The binder covers a patch of Lsr2, a protein from Streptosporangiaceae, where helices and adjoining loops present aromatic side chains among lysines, arginines and a glutamate.

Target sequence, possibly a single domain: MSHNHDVVGYAEIIDRARDEFEAEFPMSTVRNWEKYRRAWVAKGSPARSGLRPRETPMPEPVATVNGTPAWCWQKVREWLLHSQRVEQPSTDGSPE

Starting design, a 68-residue minibinder: SGLYSLREAEERNEELIALLRRGEATDHDEFILEFARESAREDGSPEARESARRIERALAEYRRQKAQ

Predicted starting complex, target first:
Amino acid sequence: MSHNHDVVGYAEIIDRARDEFEAEFPMSTVRNWEKYRRAWVAKGSPARSGLRPRETPMPEPVATVNGTPAWCWQKVREWLLHSQRVEQPSTDGSPE
Amino acid sequence: SGLYSLREAEERNEELIALLRRGEATDHDEFILEFARESAREDGSPEARESARRIERALAEYRRQKAQ
């Protein structure tokens, strides 16, 4: 089954990062990721050439739920890896 | 810290300030420093206020150079 519509808010991002990557992010950190993205958009979404991976903004939300942004989890997951905030788990080899 | 851990953020800010002072900064570098300044102002601790002042002075000098 496809999870392209798996939609997450701030709290779910924290839970998923802990569950999949063993990464602990405070709520203030995750909210600051969105604040940075909004600042990026306010600047006209300038070209990304020359950005370090950690400087890339998080993906655009796919929805707003009760005034709070919501994202596609798969896109956030890919961004966490690309921006070097997490590392790929070593479970790719199917632990037994 | 938004983009970086606290230690990483401090090191990155000083690197970007140096680039600004040498006239080697990009528009992205200026944007990152603006964001860091605002984040430090929101933090409000003595160390954060000092960091924000350092960034503010560097941005002001850079902008004066660009206006010439």

All structures and outcomes here are computed predictions about the interface, not measurements. Swaps are always in the binder, and each trial modifies the working design, the best so far.

## Trial 1

Problem: Binder L3, F31 and F35 all touch target Y36, and the phenylalanines, both in helix 2, also meet target A39. What does L3M+F31I+F35E do?

Solution: The calculation strongly disfavors it and finds no reliable pose. Losing two aromatic rings probably hurts, though no swap is isolated.

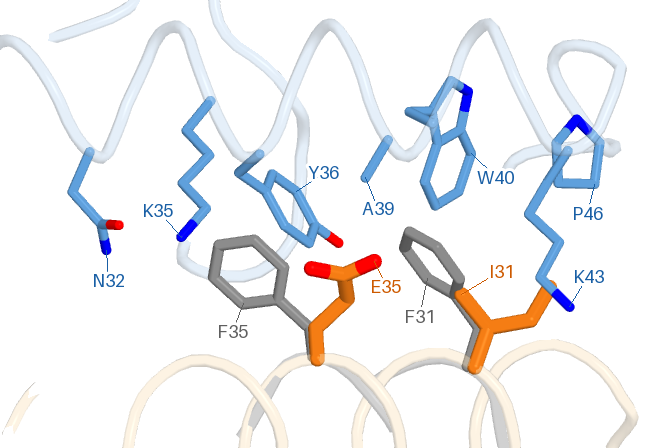
F35E and F31I overlaid on the earlier pose, with old side chains gray, new ones orange and target residues, including Y36 and W40, blue. Dashes in these pictures mark polar contacts in a single prediction; the description keeps to bonds found in a majority of the models.

## Trial 2

Problem: Binder S1, in the opening loop, only grazes target T29 and N32. How does S1K fare?

Solution: Predicted affinity falls, and the binder's placement is uncertain. Serine's faint contacts do not explain this.

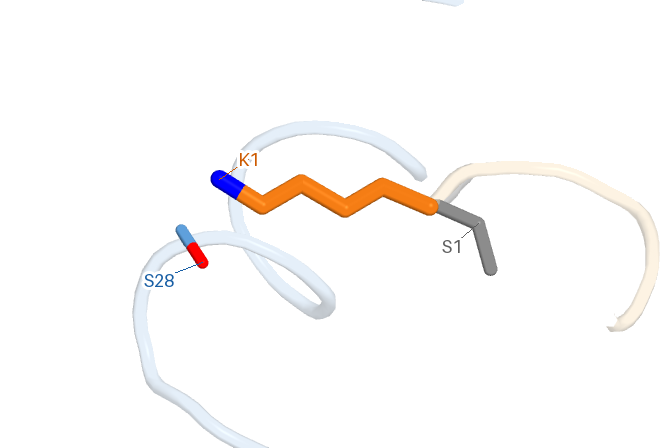
S1K near target S28.

## Trial 3

Problem: Binder L3 touches target Y36, binder E8 forms a salt bridge from helix 1 to target R54, and binder F31 lies against target Y36, A39, W40 and K43. What follows from L3F+E8L+F31E?

Solution: Predicted binding is far weaker, with no dependable pose. Removing a salt bridge and putting a charge against aromatic rings could both contribute.

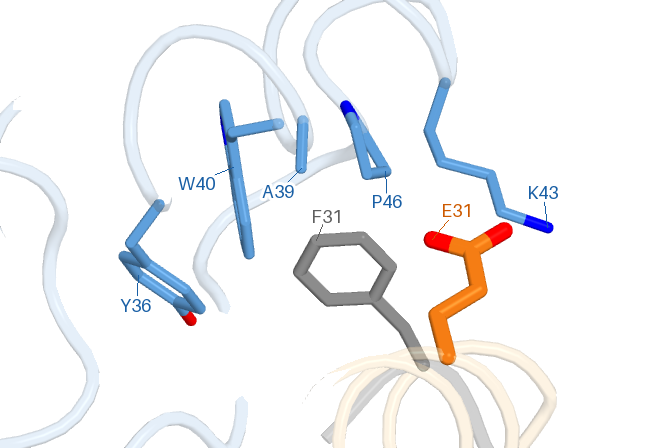
F31E overlaid on the earlier pose, near target Y36, W40 and K43.

## Trial 4

Problem: Binder E15, in helix 1, pairs with target R52. What happens with E15V?

Solution: It is predicted to destabilize the complex greatly. No clear pose emerges, plausibly because valine cannot balance the arginine's charge.

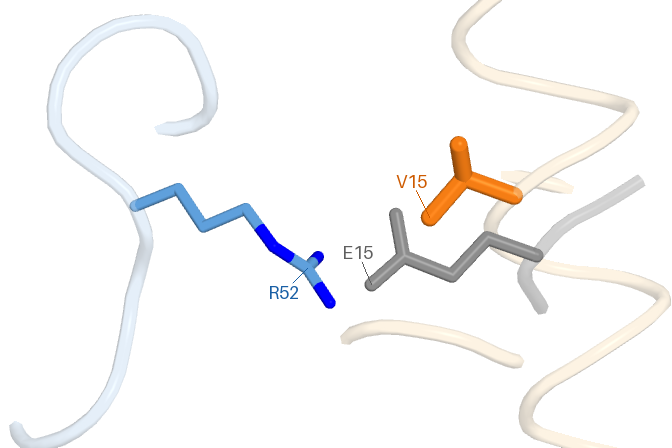
E15V beside target R52.

## Trial 5

Problem: Binder L3 touches target Y36, while binder I32, in helix 2, meets target Y36 and E55. What does L3D+I32L do?

Solution: It is predicted to bind more tightly and becomes the working design. D3 forms a salt bridge with target R85, packs against and hydrogen-bonds to target W33, and bonds through its backbone to target R54. L32 keeps isoleucine's partners, while binder H28 loses contacts with target P46 and A47. The new polar bonds may explain the gain, but either swap could contribute.

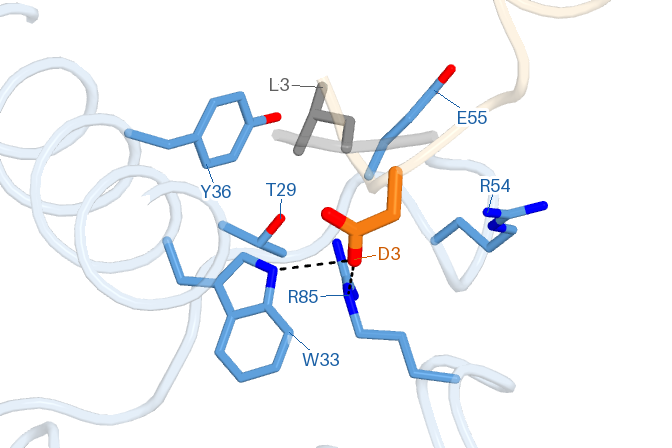
L3D among target W33, R54 and R85.

## Trial 6

Problem: Binder D27, in helix 2, has no steady partner on the target. How does D27A fare?

Solution: Predicted affinity falls sharply, and the pose is unresolved. Direct contacts offer no explanation.

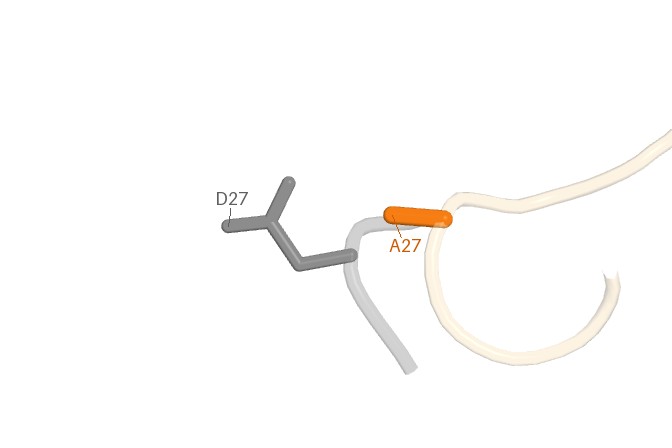
D27A, with no target residue close enough to draw.

## Trial 7

Problem: Binder L32 rests against target Y36 and E55. What follows from L32K?

Solution: The variant is predicted to bind worse. Lysine gains a salt bridge to target E55, but leaves target Y36 and sits near the like charge of target R52. Binder D3 and E8 also lose their bridges to target R85 and R54, so the costs apparently outweigh the new pairing.

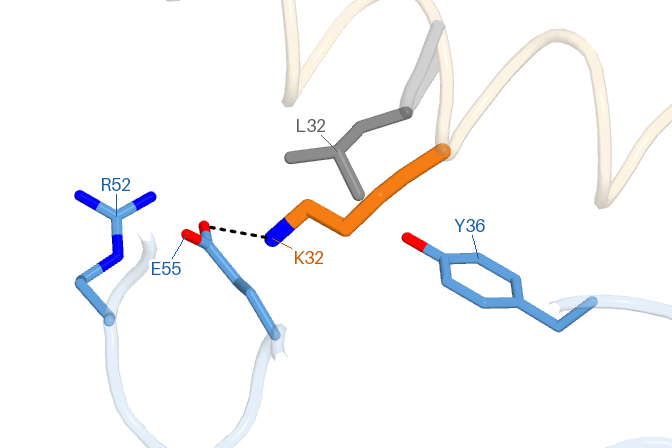
L32K among target Y36, R52 and E55.

## Trial 8

Problem: Binder S39, in helix 2, brushes target N32. What happens with S39K?

Solution: It is heavily disfavored by the calculation, with no trustworthy pose. A long, positive side chain may fit poorly beside this basic surface.

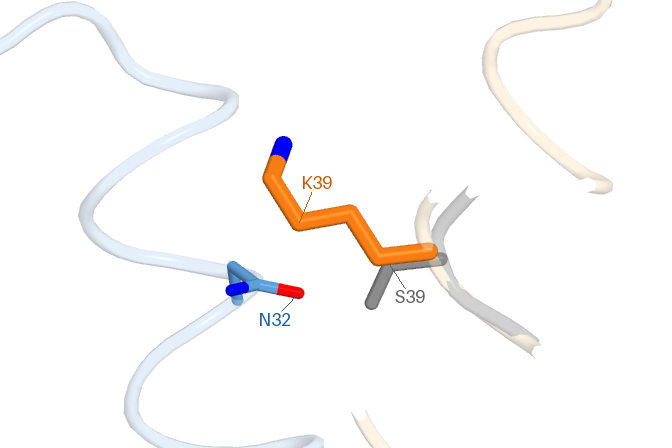
S39K overlaid on the earlier pose, near target N32.

## Trial 9

Problem: Binder D29, in helix 2, makes no lasting target contact. What does D29V do?

Solution: Predicted affinity rises greatly, and the swap joins the working design. Valine has no steady partner either, but contacts appear elsewhere: binder Y4 packs against target E55, binder R12 hydrogen-bonds to the backbone of target G50, and binder D27 meets target P46. The effect seems indirect, perhaps a change in how the helix sits.

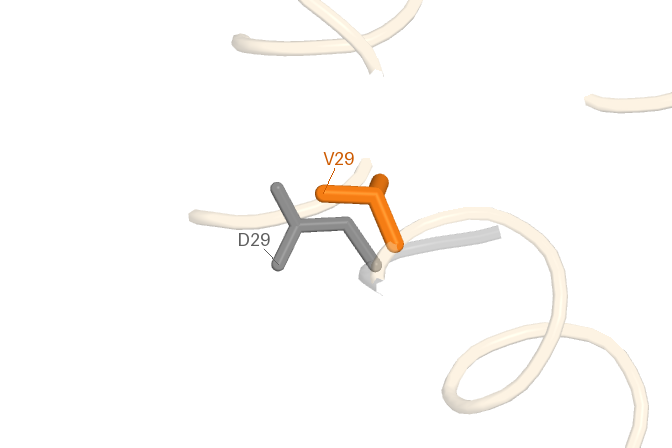
D29V, with no target residue close enough to draw.

## Trial 10

Problem: Binder D3 bonds with target W33, R54 and R85. Binder H28 touches target W40, G50 and L51, and binder L32 touches target Y36, L51 and E55. How does D3F+H28D+L32I fare?

Solution: It is predicted to bind much more weakly. F3 merely rests on target R54. D28 hydrogen-bonds to the backbone of target G50 but leaves target W40, and I32 lacks contact with target Y36. Binder E8 also loses its salt bridge. Lost charge pairs and reduced aromatic coverage probably share the blame.

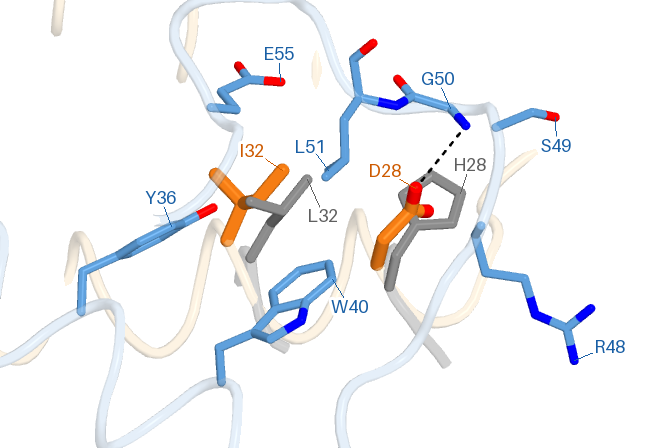
H28D and L32I near target Y36, W40, G50 and L51.

## Trial 11

Problem: Binder D27 touches target P46, and binder H28 meets target W40, G50 and L51. Binder E56, in helix 3, has no steady target contact. What follows from D27A+H28F+E56D?

Solution: The set is predicted to stabilize the complex, and all three swaps carry forward. F28 spreads across target W40, A47, R48, L51 and E55, while A27 only skims target P46 and D56 stays unengaged. Broader packing by the larger, nonpolar ring may outweigh hydrogen bonds lost from binder G2 and R12, though H28F is not tested alone. D27A, costly by itself earlier, is tolerated in this setting.

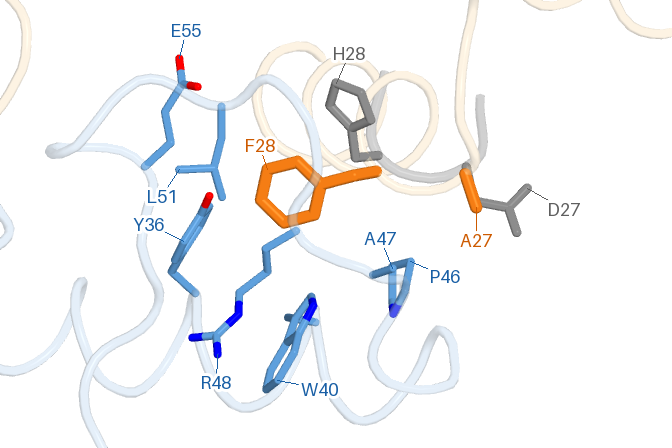
H28F and D27A near target W40, P46, R48 and L51.

## Trial 12

Problem: In helix 2, binder F35 covers target K35, Y36 and A39, and binder E42 pairs with target K35. What happens with F35A+E42D?

Solution: Predicted affinity drops steeply, leaving no convincing pose. Alanine probably leaves a gap, and the shorter aspartate may struggle to reach the lysine.

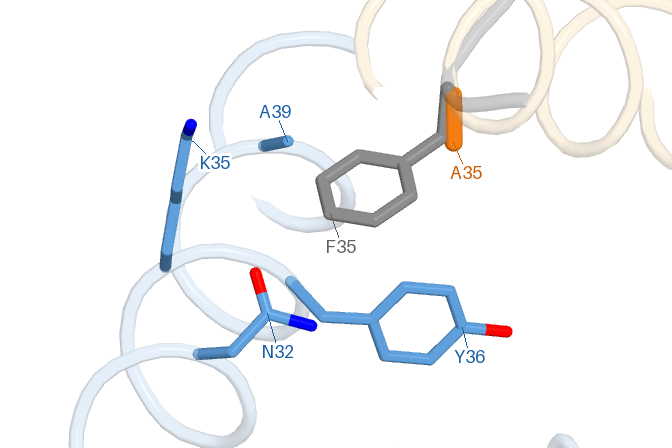
F35A overlaid on the earlier pose, near target K35, Y36 and A39.

## Trial 13

Problem: Binder R12, in helix 1, lies against the like-charged target R52 and forms a salt bridge with target E55. Binder F31 contacts target Y36, A39, W40 and K43. What does R12E+F31L do?

Solution: The pair is predicted to bind far worse and cannot be placed reliably. Glutamate might attract target R52 but would be expected to repel target E55, while leucine offers less packing surface than phenylalanine.

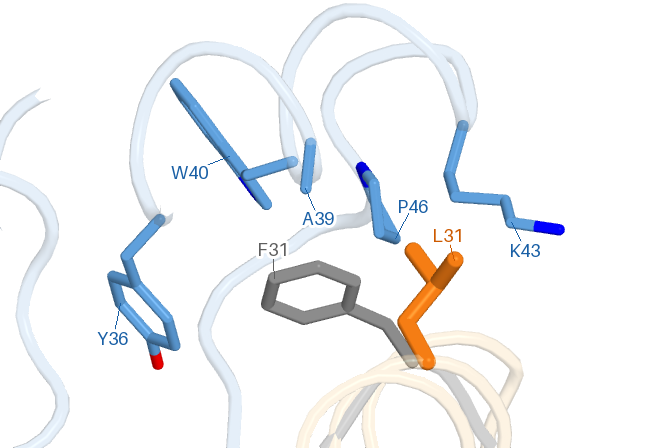
F31L overlaid on the earlier pose, near target Y36, A39 and W40.

## Trial 14

Problem: Binder D3 bonds with target R54 and R85, and binder L32 touches target Y36 and E55. How does D3L+L32F fare?

Solution: The calculation strongly disfavors it. L3 keeps the backbone bond to target R54 and reaches target Y36, but forfeits the salt bridge. F32 retains only target E55, and binder F28 loses target R48. The missing charge, an overly bulky ring or both may be responsible.

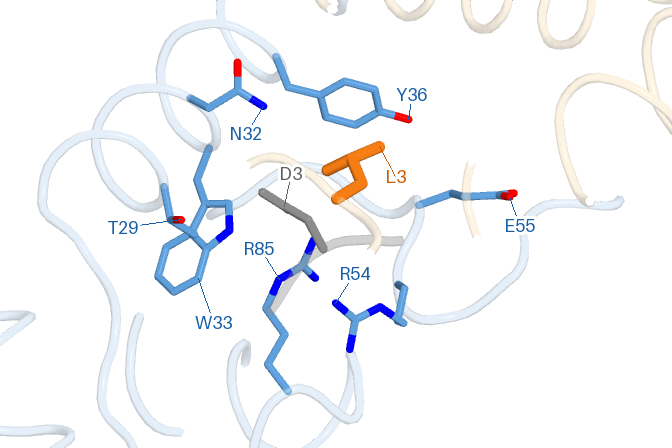
D3L among target Y36, R54 and R85.

## Trial 15

Problem: Binder L32 meets target Y36 and E55, and binder F35 covers target K35, Y36 and A39. What follows from L32I+F35L?

Solution: The pair is predicted to destabilize the complex severely, with no settled pose. Both positions remain hydrophobic, which suggests that shape and size matter too.

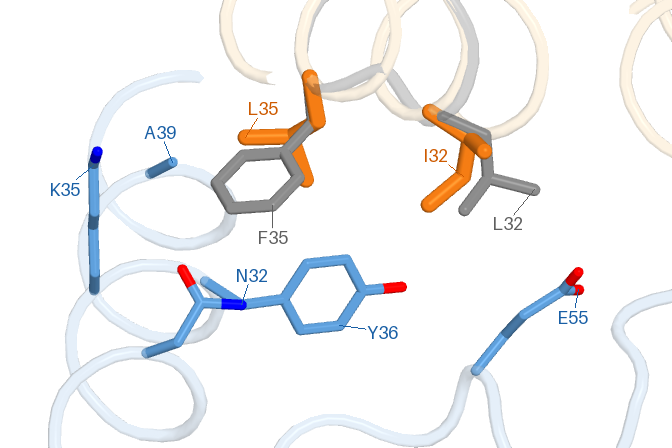
F35L and L32I overlaid on the earlier pose, near target K35, Y36 and E55.

## Trial 16

Problem: Binder Y4, in the opening loop, lies against target R54 and E55 and hydrogen-bonds to the latter. Binder F35 covers target K35, Y36 and A39. What happens with Y4L+F35L?

Solution: Predicted binding is much weaker. L4 has no steady partner, and L35 reaches only target Y36. Binder D3 gains a salt bridge to target R54, but binder E8 and E42 lose theirs. The rings may help hold nearby charge pairs in place.

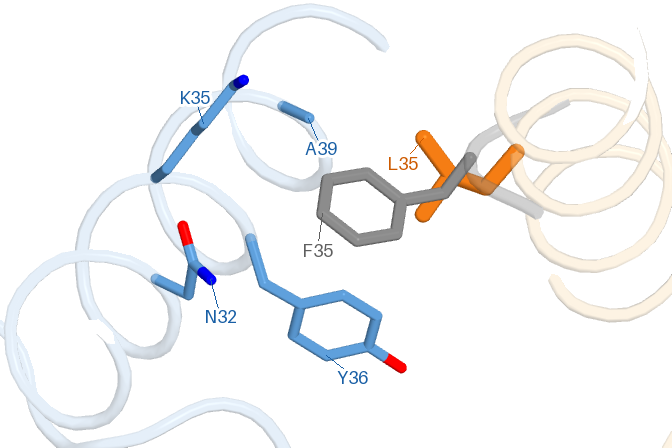
F35L near target K35, Y36 and A39.

## The resulting design

The best design comes from trial 11. It carries L3D+D27A+H28F+D29V+I32L+E56D and is predicted to bind far better than the start, with a confidently modelled interface.

Final sequence: SGDYSLREAEERNEELIALLRRGEATAFVEFLLEFARESAREDGSPEARESARRIDRALAEYRRQKAQ

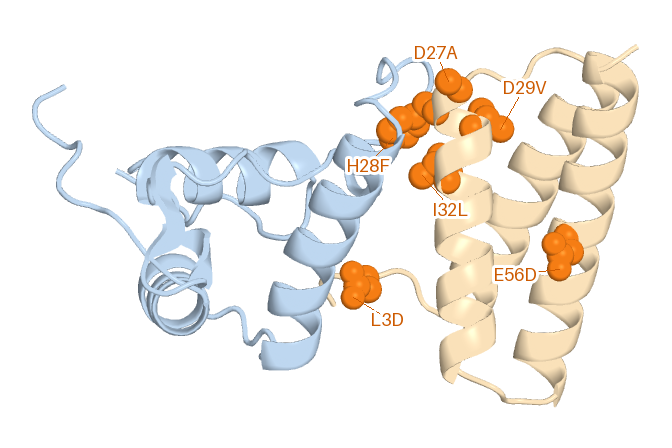
The final complex, with the target pale blue, the binder pale orange and changed side chains as orange spheres.

The predictions favor a hydrophobic face on binder helix 2, with phenylalanines at 28, 31 and 35 and leucine at 32, covering target Y36, A39, W40 and L51. Binder Y4 adds a ring and a hydrogen bond at target E55. Around this core they favor matched charges: binder D3, E8, E15, E34 and E42 pair with target R85, R54, R52, K43 and K35 respectively, and binder R12 with target E55. Much of this rests on combined swaps, and binder E34 is never varied. Valine is favored over aspartate at binder position 29 despite making no steady contact.

The calculations argue against shrinking or charging the hydrophobic face, removing its surrounding salt bridges, and placing lysine at binder positions 1, 32 or 39.